The binder covered a long stretch of helical surface on a Syntaxin N-terminal domain-containing protein from Phytophthora. Aliphatic and aromatic side chains lined much of that surface, with charged and polar groups along its edges.

The target sequence: MEEHEDADVWDSFEKSVAYLKEVASLYQSAFGTRTETQRDCPPATSKKSVTKAHLDEAHNQAQQALELLASNLLNASMTIVNSIEKQESEADRLKQKVSGIRKTIRDRQTSLDQQAIRQFYASHTVAQ

The starting design, a three-helix minibinder of 63 residues: LRREVERGELEILRAIRAVRPDDDPDESRAKLARVIELAERFQADFTPRGLQRRLAERARRAA

A model of the two together, with the target as the first chain:
């Protein structure tokens, strides 16, 4: 269930990027006109009119693509931050377990050392 | 690592806002190319695989 949601978030993000790439290609089309294939074409004011309409459409699509990417970016960022927080919480939990084990080992050593000291003093109480 | 995600997000949003309706075609294309580059880098860095690599790097540096 959550794996499907993560895949959907990244799929949406990828599609937003792909859409934006298509929009960027519209600007390339509006720019390049000085190829040798247009040698016979006379300069015409209608060409300028078509280029402006093409540019206006590209801008409208760019706005839509950018808004979609921003929305999908925020969703992706939230998913990533939640995953990081979950992993950091698990790491902290493991650190607490290790610290507890080290304390247990240390306490056992201290207890054994105290018992050895008591046995030494018990055998040593009759000193001269 | 949370700061890196937030910084990457802000970079992309700033690049998105830099695209203006009165930009000439070359400026618009350059700005869109930057947004695309940042978005692809963000995805590469912060997909589950990318995030795992960054967390492993961070753990290694702490050692």
């Amino acid at each position: 269930m959550e794996e499907h949601e993560d895949a959907d978030v990244w799929d949406s993000f990828e599609k937003s990027v792909a859409y934006l790439k298509e929009v960027a290609s519209l600007y390339q089309s509006a720019f390049g006109t000085r190829t040798e294939t247009q040698r016979d074409c006379p300069p015409a004011t209608s060409k300028k009119s078509v280029t402006k309409a093409h540019l206006d459409e590209a801008h409208n699509q760019a706005q839509q693509a950018l808004e979609l990417l921003a929305s999908n970016l925020l969703n992706a960022s939230m998913t990533i931050v939640n995953s990081i927080e979950k992993q950091e919480s698990e790491a902290d939990r493991l650190k607490q377990k290790v610290s507890g084990i080290r304390k247990t080992i240390r306490d056992r050593q201290t207890s054994l050392d105290q018992q050895a000291i008591r046995q030494f003093y018990a055998s040593h109480t009759v000193a001269q | 690592l949370r700061r890196e995600v937030e910084r990457g997000e802000l970079e992309i949003l700033r690049a998105i806002r830099a695209v203006r309706p009165d930009d000439d075609p070359d400026e618009s294309r350059a700005k869109l190319a930057r947004v695309i580059e940042l978005a692809e880098r963000f995805q590469a860095d912060f997909t589950p695989r990318g995030l795992q690599r960054r967390l492993a790097e961070r753990a290694r540096r702490a050692a």

All structures and binding effects here were predicted by computer, not measured at the bench. Each mutant was built on the best design so far, the current lead, and compared with it. Replacements always refer to the binder.

With A to R at position 33 and F to W at position 46 in place, the first mutant was predicted to outperform the starting design. Both sat in helix 2, where neither residue at 33 made steady target contact. F46 had touched the target's I80, while the larger tryptophan also reached its W10. That bridge was the likelier cause, though neither replacement was tested alone. Both were carried forward.

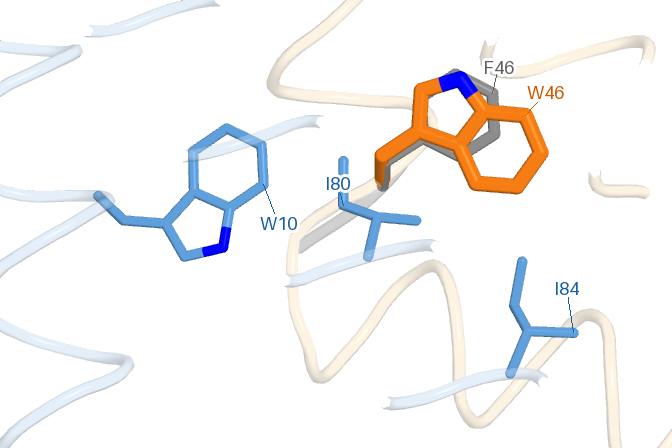
F to W at position 46 near the target's W10, I80 and I84, with the old side chain gray, the new one orange and target residues blue. In every panel, a dashed line is a polar contact in that particular model; the discussion ignores those that don't recur across predictions.

Predicted affinity for the mutant with Q to R at position 43 stayed about the same. Like glutamine, this helix 2 arginine lay against the target's W10 and F13, and it added a salt bridge to E14. Exposed charge pairs often barely repay the cost of shedding water, which may explain the tie. The lead kept Q43.

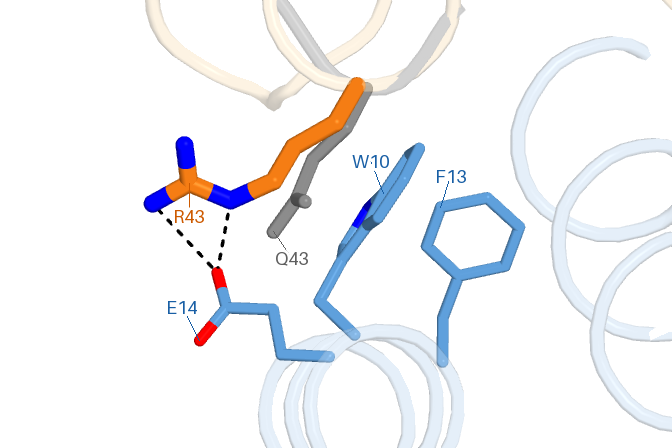
Q to R at position 43 beside the target's W10, F13 and E14.

I'd call I to E at position 36 with E to L at position 40 neutral for predicted binding. On helix 2, residue 36 lost the target's L20 but stayed against K21, while residue 40 traded its K21 salt bridge for nonpolar contact with V17. Losses and gains may have cancelled, and neither replacement was kept.

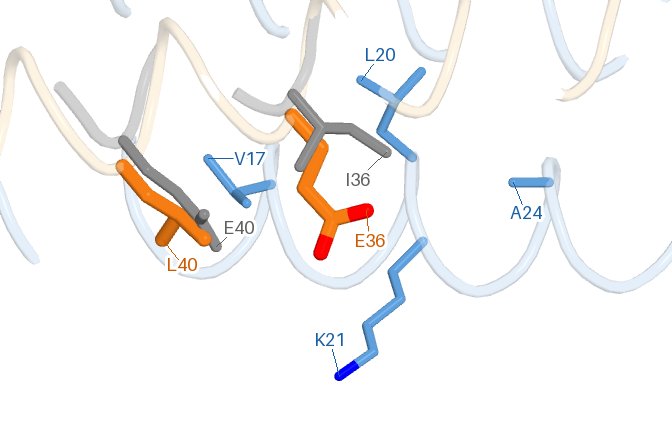
I to E at position 36 and E to L at position 40, with the target's V17, L20, K21 and A24.

With L to F at position 1, the binder fell behind the current lead in the predictions. The N-terminal leucine had only grazed the target's I84, and phenylalanine rested against it more fully. That extra contact did not explain the setback, and the ring was dropped.

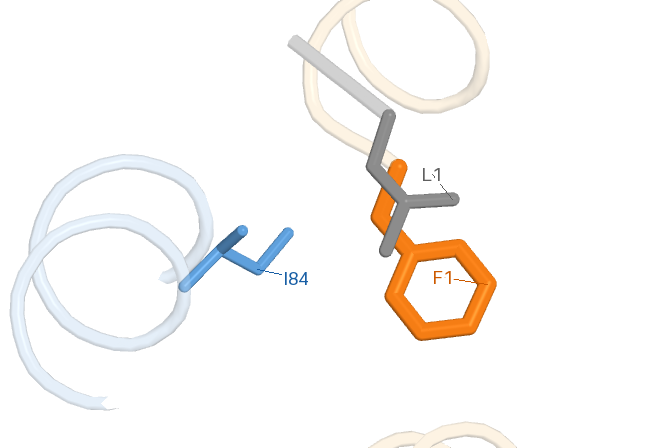
L to F at position 1 next to the target's I84.

Predicted affinity went down for V to Y at position 5 with V to F at position 19. In helix 1, tyrosine kept the target's I80 but swapped S77 for V81 and I84. In the following loop, phenylalanine added the target's A62 to L66. Other contacts shifted too, with binder residues R2, E9 and L13 each losing one, so the added bulk may have unseated helix 1. Both replacements were discarded.

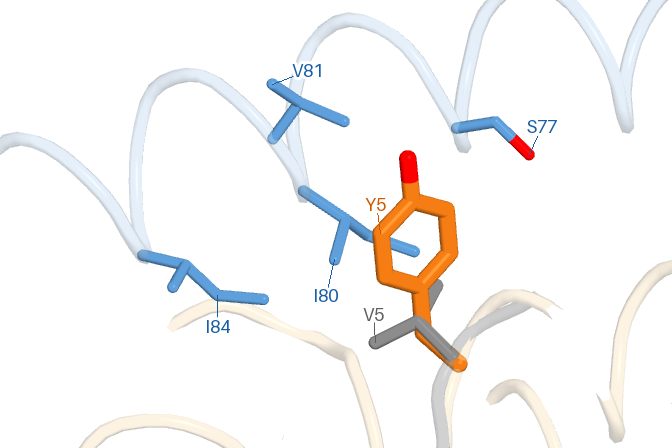
V to Y at position 5 among the target's S77, I80, V81 and I84.

I'd call L to A at position 13 with E to D at position 40 a loser for predicted binding. The helix 1 leucine had covered the target's A70 and L73, whereas alanine made no steady contact. Aspartate preserved the salt bridge to the target's K21. I suspected the lost hydrophobic contact, although aspartate is also a poorer helix former and the pair was never separated. The lead stood.

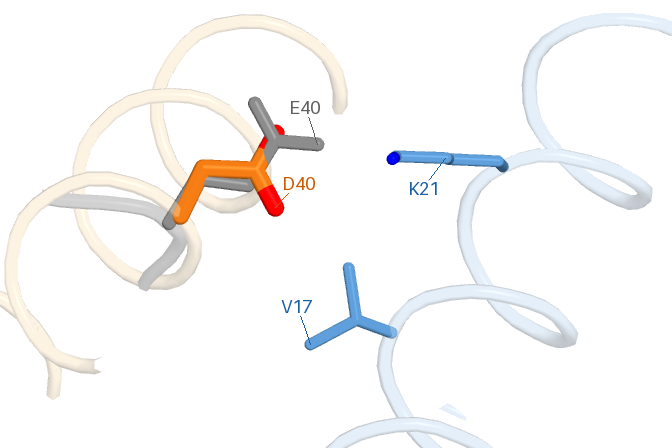
E to D at position 40 near the target's V17 and K21.

Carrying T to A at position 47, the binder was predicted to beat the current lead. In the loop between helices 2 and 3, threonine had only brushed the target's W10, while alanine settled against it. The binder's R2 also gained a salt bridge to the target's E88, though helix 1 lost contacts with S77 and A70. Removing a beta-branched side chain may have let the turn fit better. This mutant became the lead.

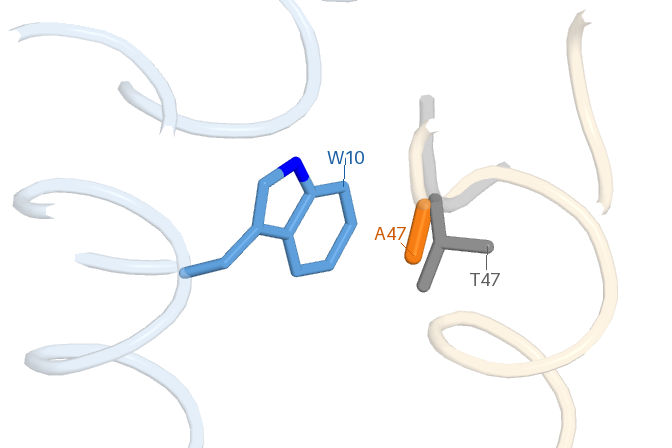
T to A at position 47 beside the target's W10.

Predicted affinity hardly moved with R to Y at position 2. At the start of helix 1, arginine had touched the target's V81 and formed salt bridges with E85 and E88. Tyrosine lay across V81, I84 and E85 instead, apparently an even trade of charge pairing for surface coverage. R2 stayed.

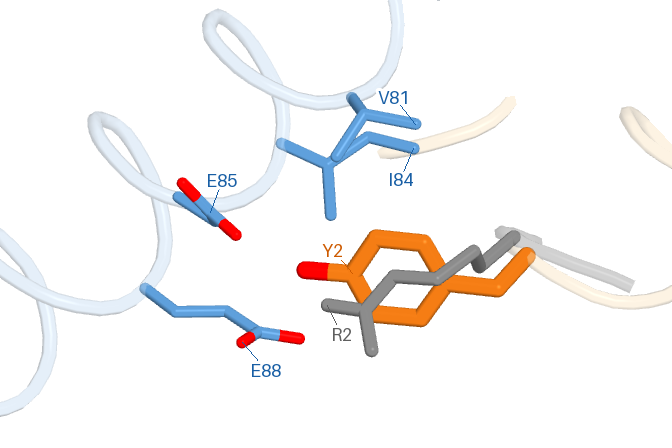
R to Y at position 2 with the target's V81, I84, E85 and E88.

I'd call L to M at position 1 a winner for predicted binding. Methionine nestled against the target's I84, which leucine had hardly reached, although the binder's distant P25 lost contact with the target's L55. Phenylalanine had also reached I84, so contact alone was not the explanation. Perhaps a flexible, unbranched chain fitted where a rigid ring could not. M1 joined the lead.

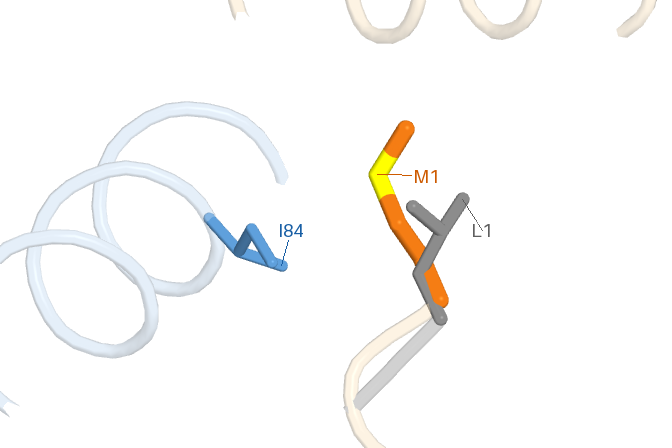
L to M at position 1 next to the target's I84.

With Q to Y at position 43 in place, the binder roughly matched the current lead's predicted binding. Tyrosine retained the target's W10 and F13 and added a hydrogen bond to E14, while the binder's A39 lost the target's L69. As with arginine, engaging E14 brought no net benefit, so glutamine remained.

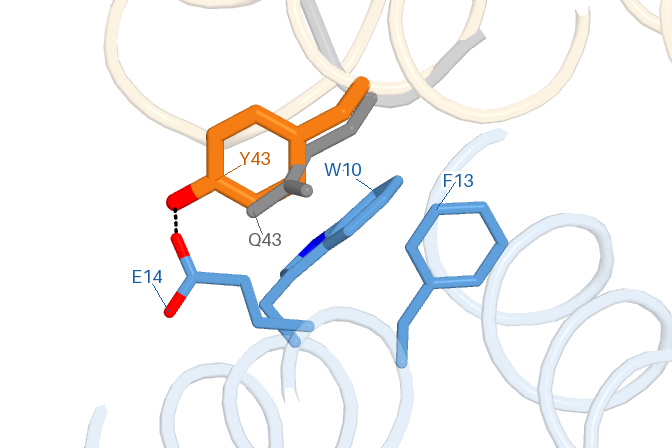
Q to Y at position 43 beside the target's W10, F13 and E14.

Predicted affinity for L to A at position 32 was essentially unchanged. This helix 2 leucine had nested among the target's V23, A24, Y27 and L66, whereas alanine only skimmed L20 and A24. Emptying such a hydrophobic site usually costs something, and the contacts did not explain the tolerance. The lead retained leucine.

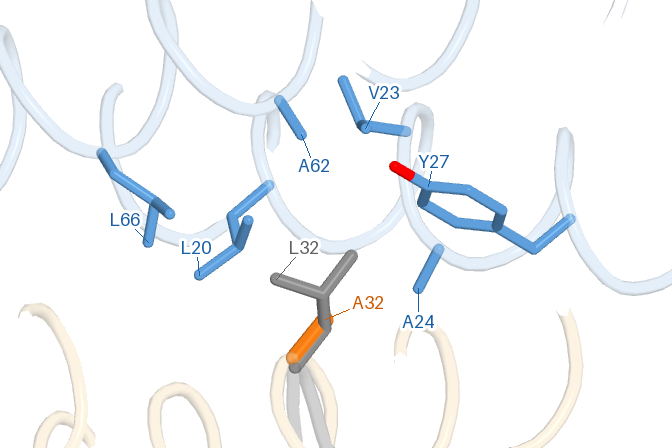
L to A at position 32 amid the target's L20, V23, A24, Y27, A62 and L66.

I'd call E to M at position 40 a draw for predicted binding. Methionine gave up the salt bridge to the target's K21 and made only glancing contact with V17 and K21. Together with the earlier leucine mutant, this suggested that the bridge was dispensable. E40 stayed nonetheless.

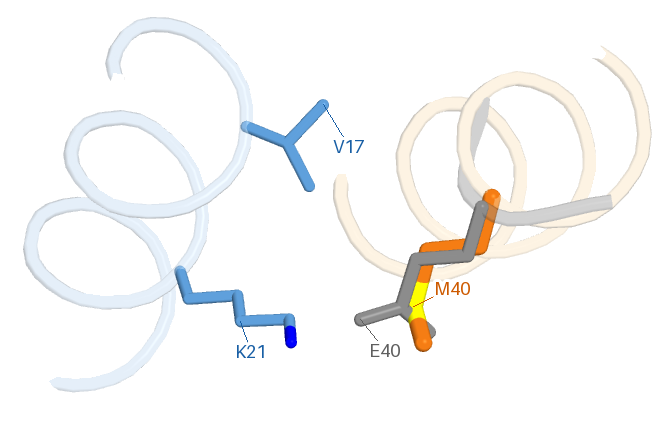
E to M at position 40 near the target's V17 and K21.

With A to Q at position 47, the binder came out level with the current lead in the predictions. Glutamine leaned on the target's W10 as alanine had, while a few contacts came and went elsewhere. Small size therefore seemed unnecessary in this loop, consistent with threonine's branching having been the drawback. Alanine was retained.

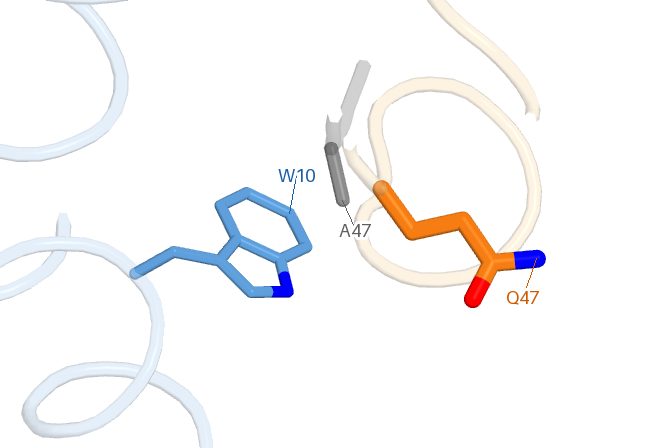
A to Q at position 47 beside the target's W10.

Predicted affinity held about steady for R to E at position 29 with A to S at position 39, both in helix 2. Glutamate kept arginine's contact with the target's Q28 and added a hydrogen bond to the target's T33. The more polar serine kept the target's F13 but lost L69. These changes may have offset each other, and neither was adopted.

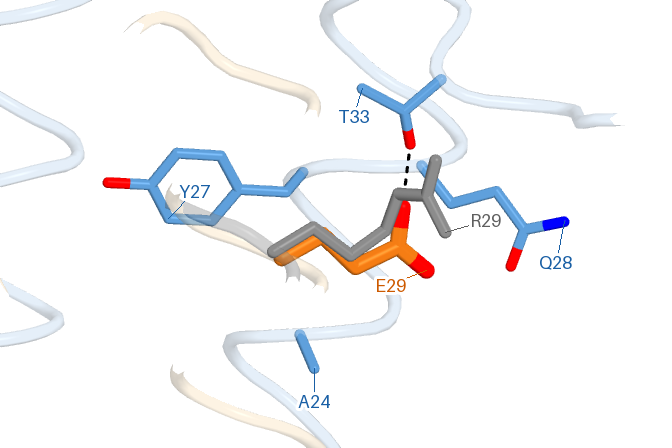
R to E at position 29 with the target's A24, Y27, Q28 and T33.

I'd call V to I at position 35 neutral for predicted binding. In helix 2, both side chains sat against the target's L20 and L66. The extra methyl group found no new partner, and the binder's A39 lost the target's L69, so there was little sign of a cavity to fill. Valine stayed.

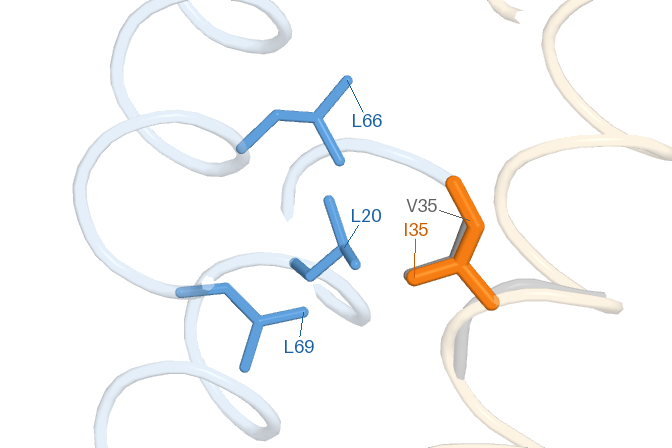
V to I at position 35 near the target's L20, L66 and L69.

With R to F at position 2, the binder was predicted to perform about as well as the current lead. Phenylalanine gave up the salt bridge to the target's E85 and spread over V81, I84, E85 and E88, while the binder's L51 lost the target's I80. Like tyrosine, it seemed to substitute for arginine without improving on it, and was not kept.

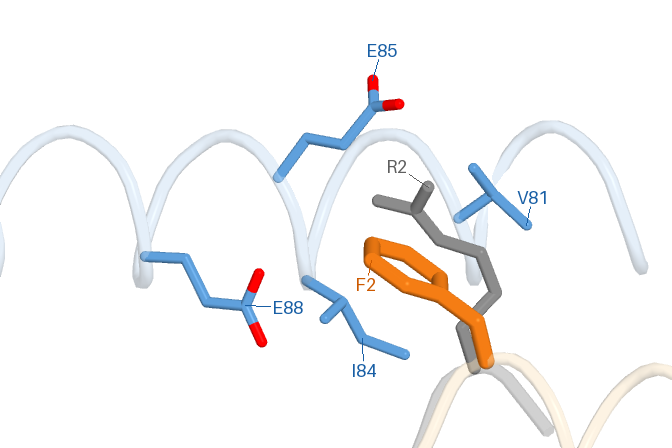
R to F at position 2 with the target's V81, I84, E85 and E88.

Predicted affinity stayed about the same for S to M at position 28 with A to L at position 59. In helix 2, methionine touched the target's Y27 just as serine had, and in helix 3, neither residue at 59 made steady contact. Elsewhere, the binder's E9 regained the target's S77 and R58 lost its bridge to the target's E88. The added hydrophobic bulk found no new partners, and the lead stood.

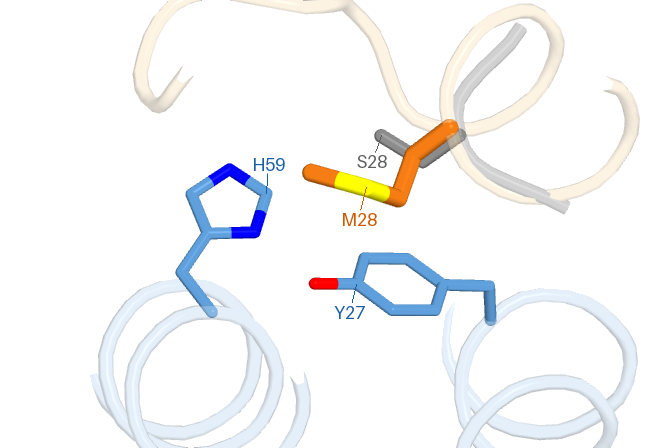
S to M at position 28 with the target's Y27 and H59.

I'd call V to T at position 35 with Q to Y at position 43 a tie for predicted binding. Threonine, valine's polar look-alike, held the target's L20 but lost L66, and tyrosine again hydrogen-bonded to the target's E14. Since tyrosine alone had been neutral, position 35 probably tolerated a hydroxyl group. Neither replacement was carried forward.

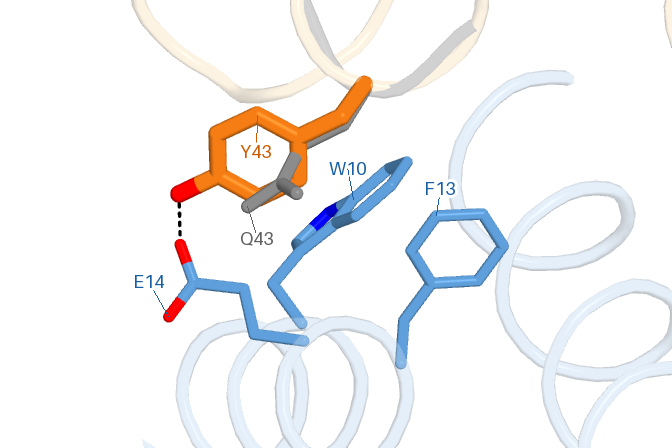
Q to Y at position 43 beside the target's W10, F13 and E14.

The best design overall combined M1, R33, W46 and A47. It had a confidently modelled interface and was predicted to bind far better than the starting design.

Its sequence: MRREVERGELEILRAIRAVRPDDDPDESRAKLRRVIELAERFQADWAPRGLQRRLAERARRAA

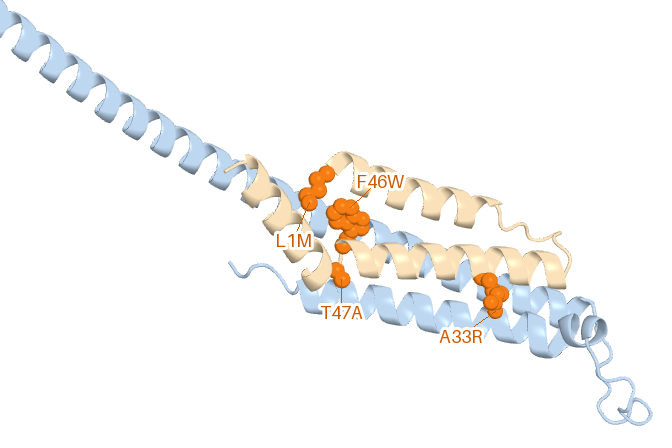
The final complex, with the target pale blue, the binder pale orange and side chains that differ from the start shown as orange spheres.

For this target, the predictions favored broad hydrophobic coverage. The binder's V5, I12, L13 and I16 lined the target's I80, L73, A70 and L66, while its L32, V35, I36 and F42 covered the strip from Y27 through L20 to F13. Several of these were never varied, and positions 32 and 35 proved forgiving. The improvements clustered around the target's W10, I80 and I84. There the predictions favored a flexible methionine at binder position 1, alanine or glutamine at 47, and tryptophan at 46, with the caveat that it arrived alongside R33.

At the polar rim, binder positions 2, 40 and 43 accepted varied side chains, and extra salt bridges or hydrogen bonds alone brought no predicted gain. The predictions argued against phenylalanine at position 1, threonine at 47, aromatics at 5 and 19 together, and alanine at 13 paired with aspartate at 40. They favored side chains that fitted the nonpolar surface comfortably over ones that simply touched more of it.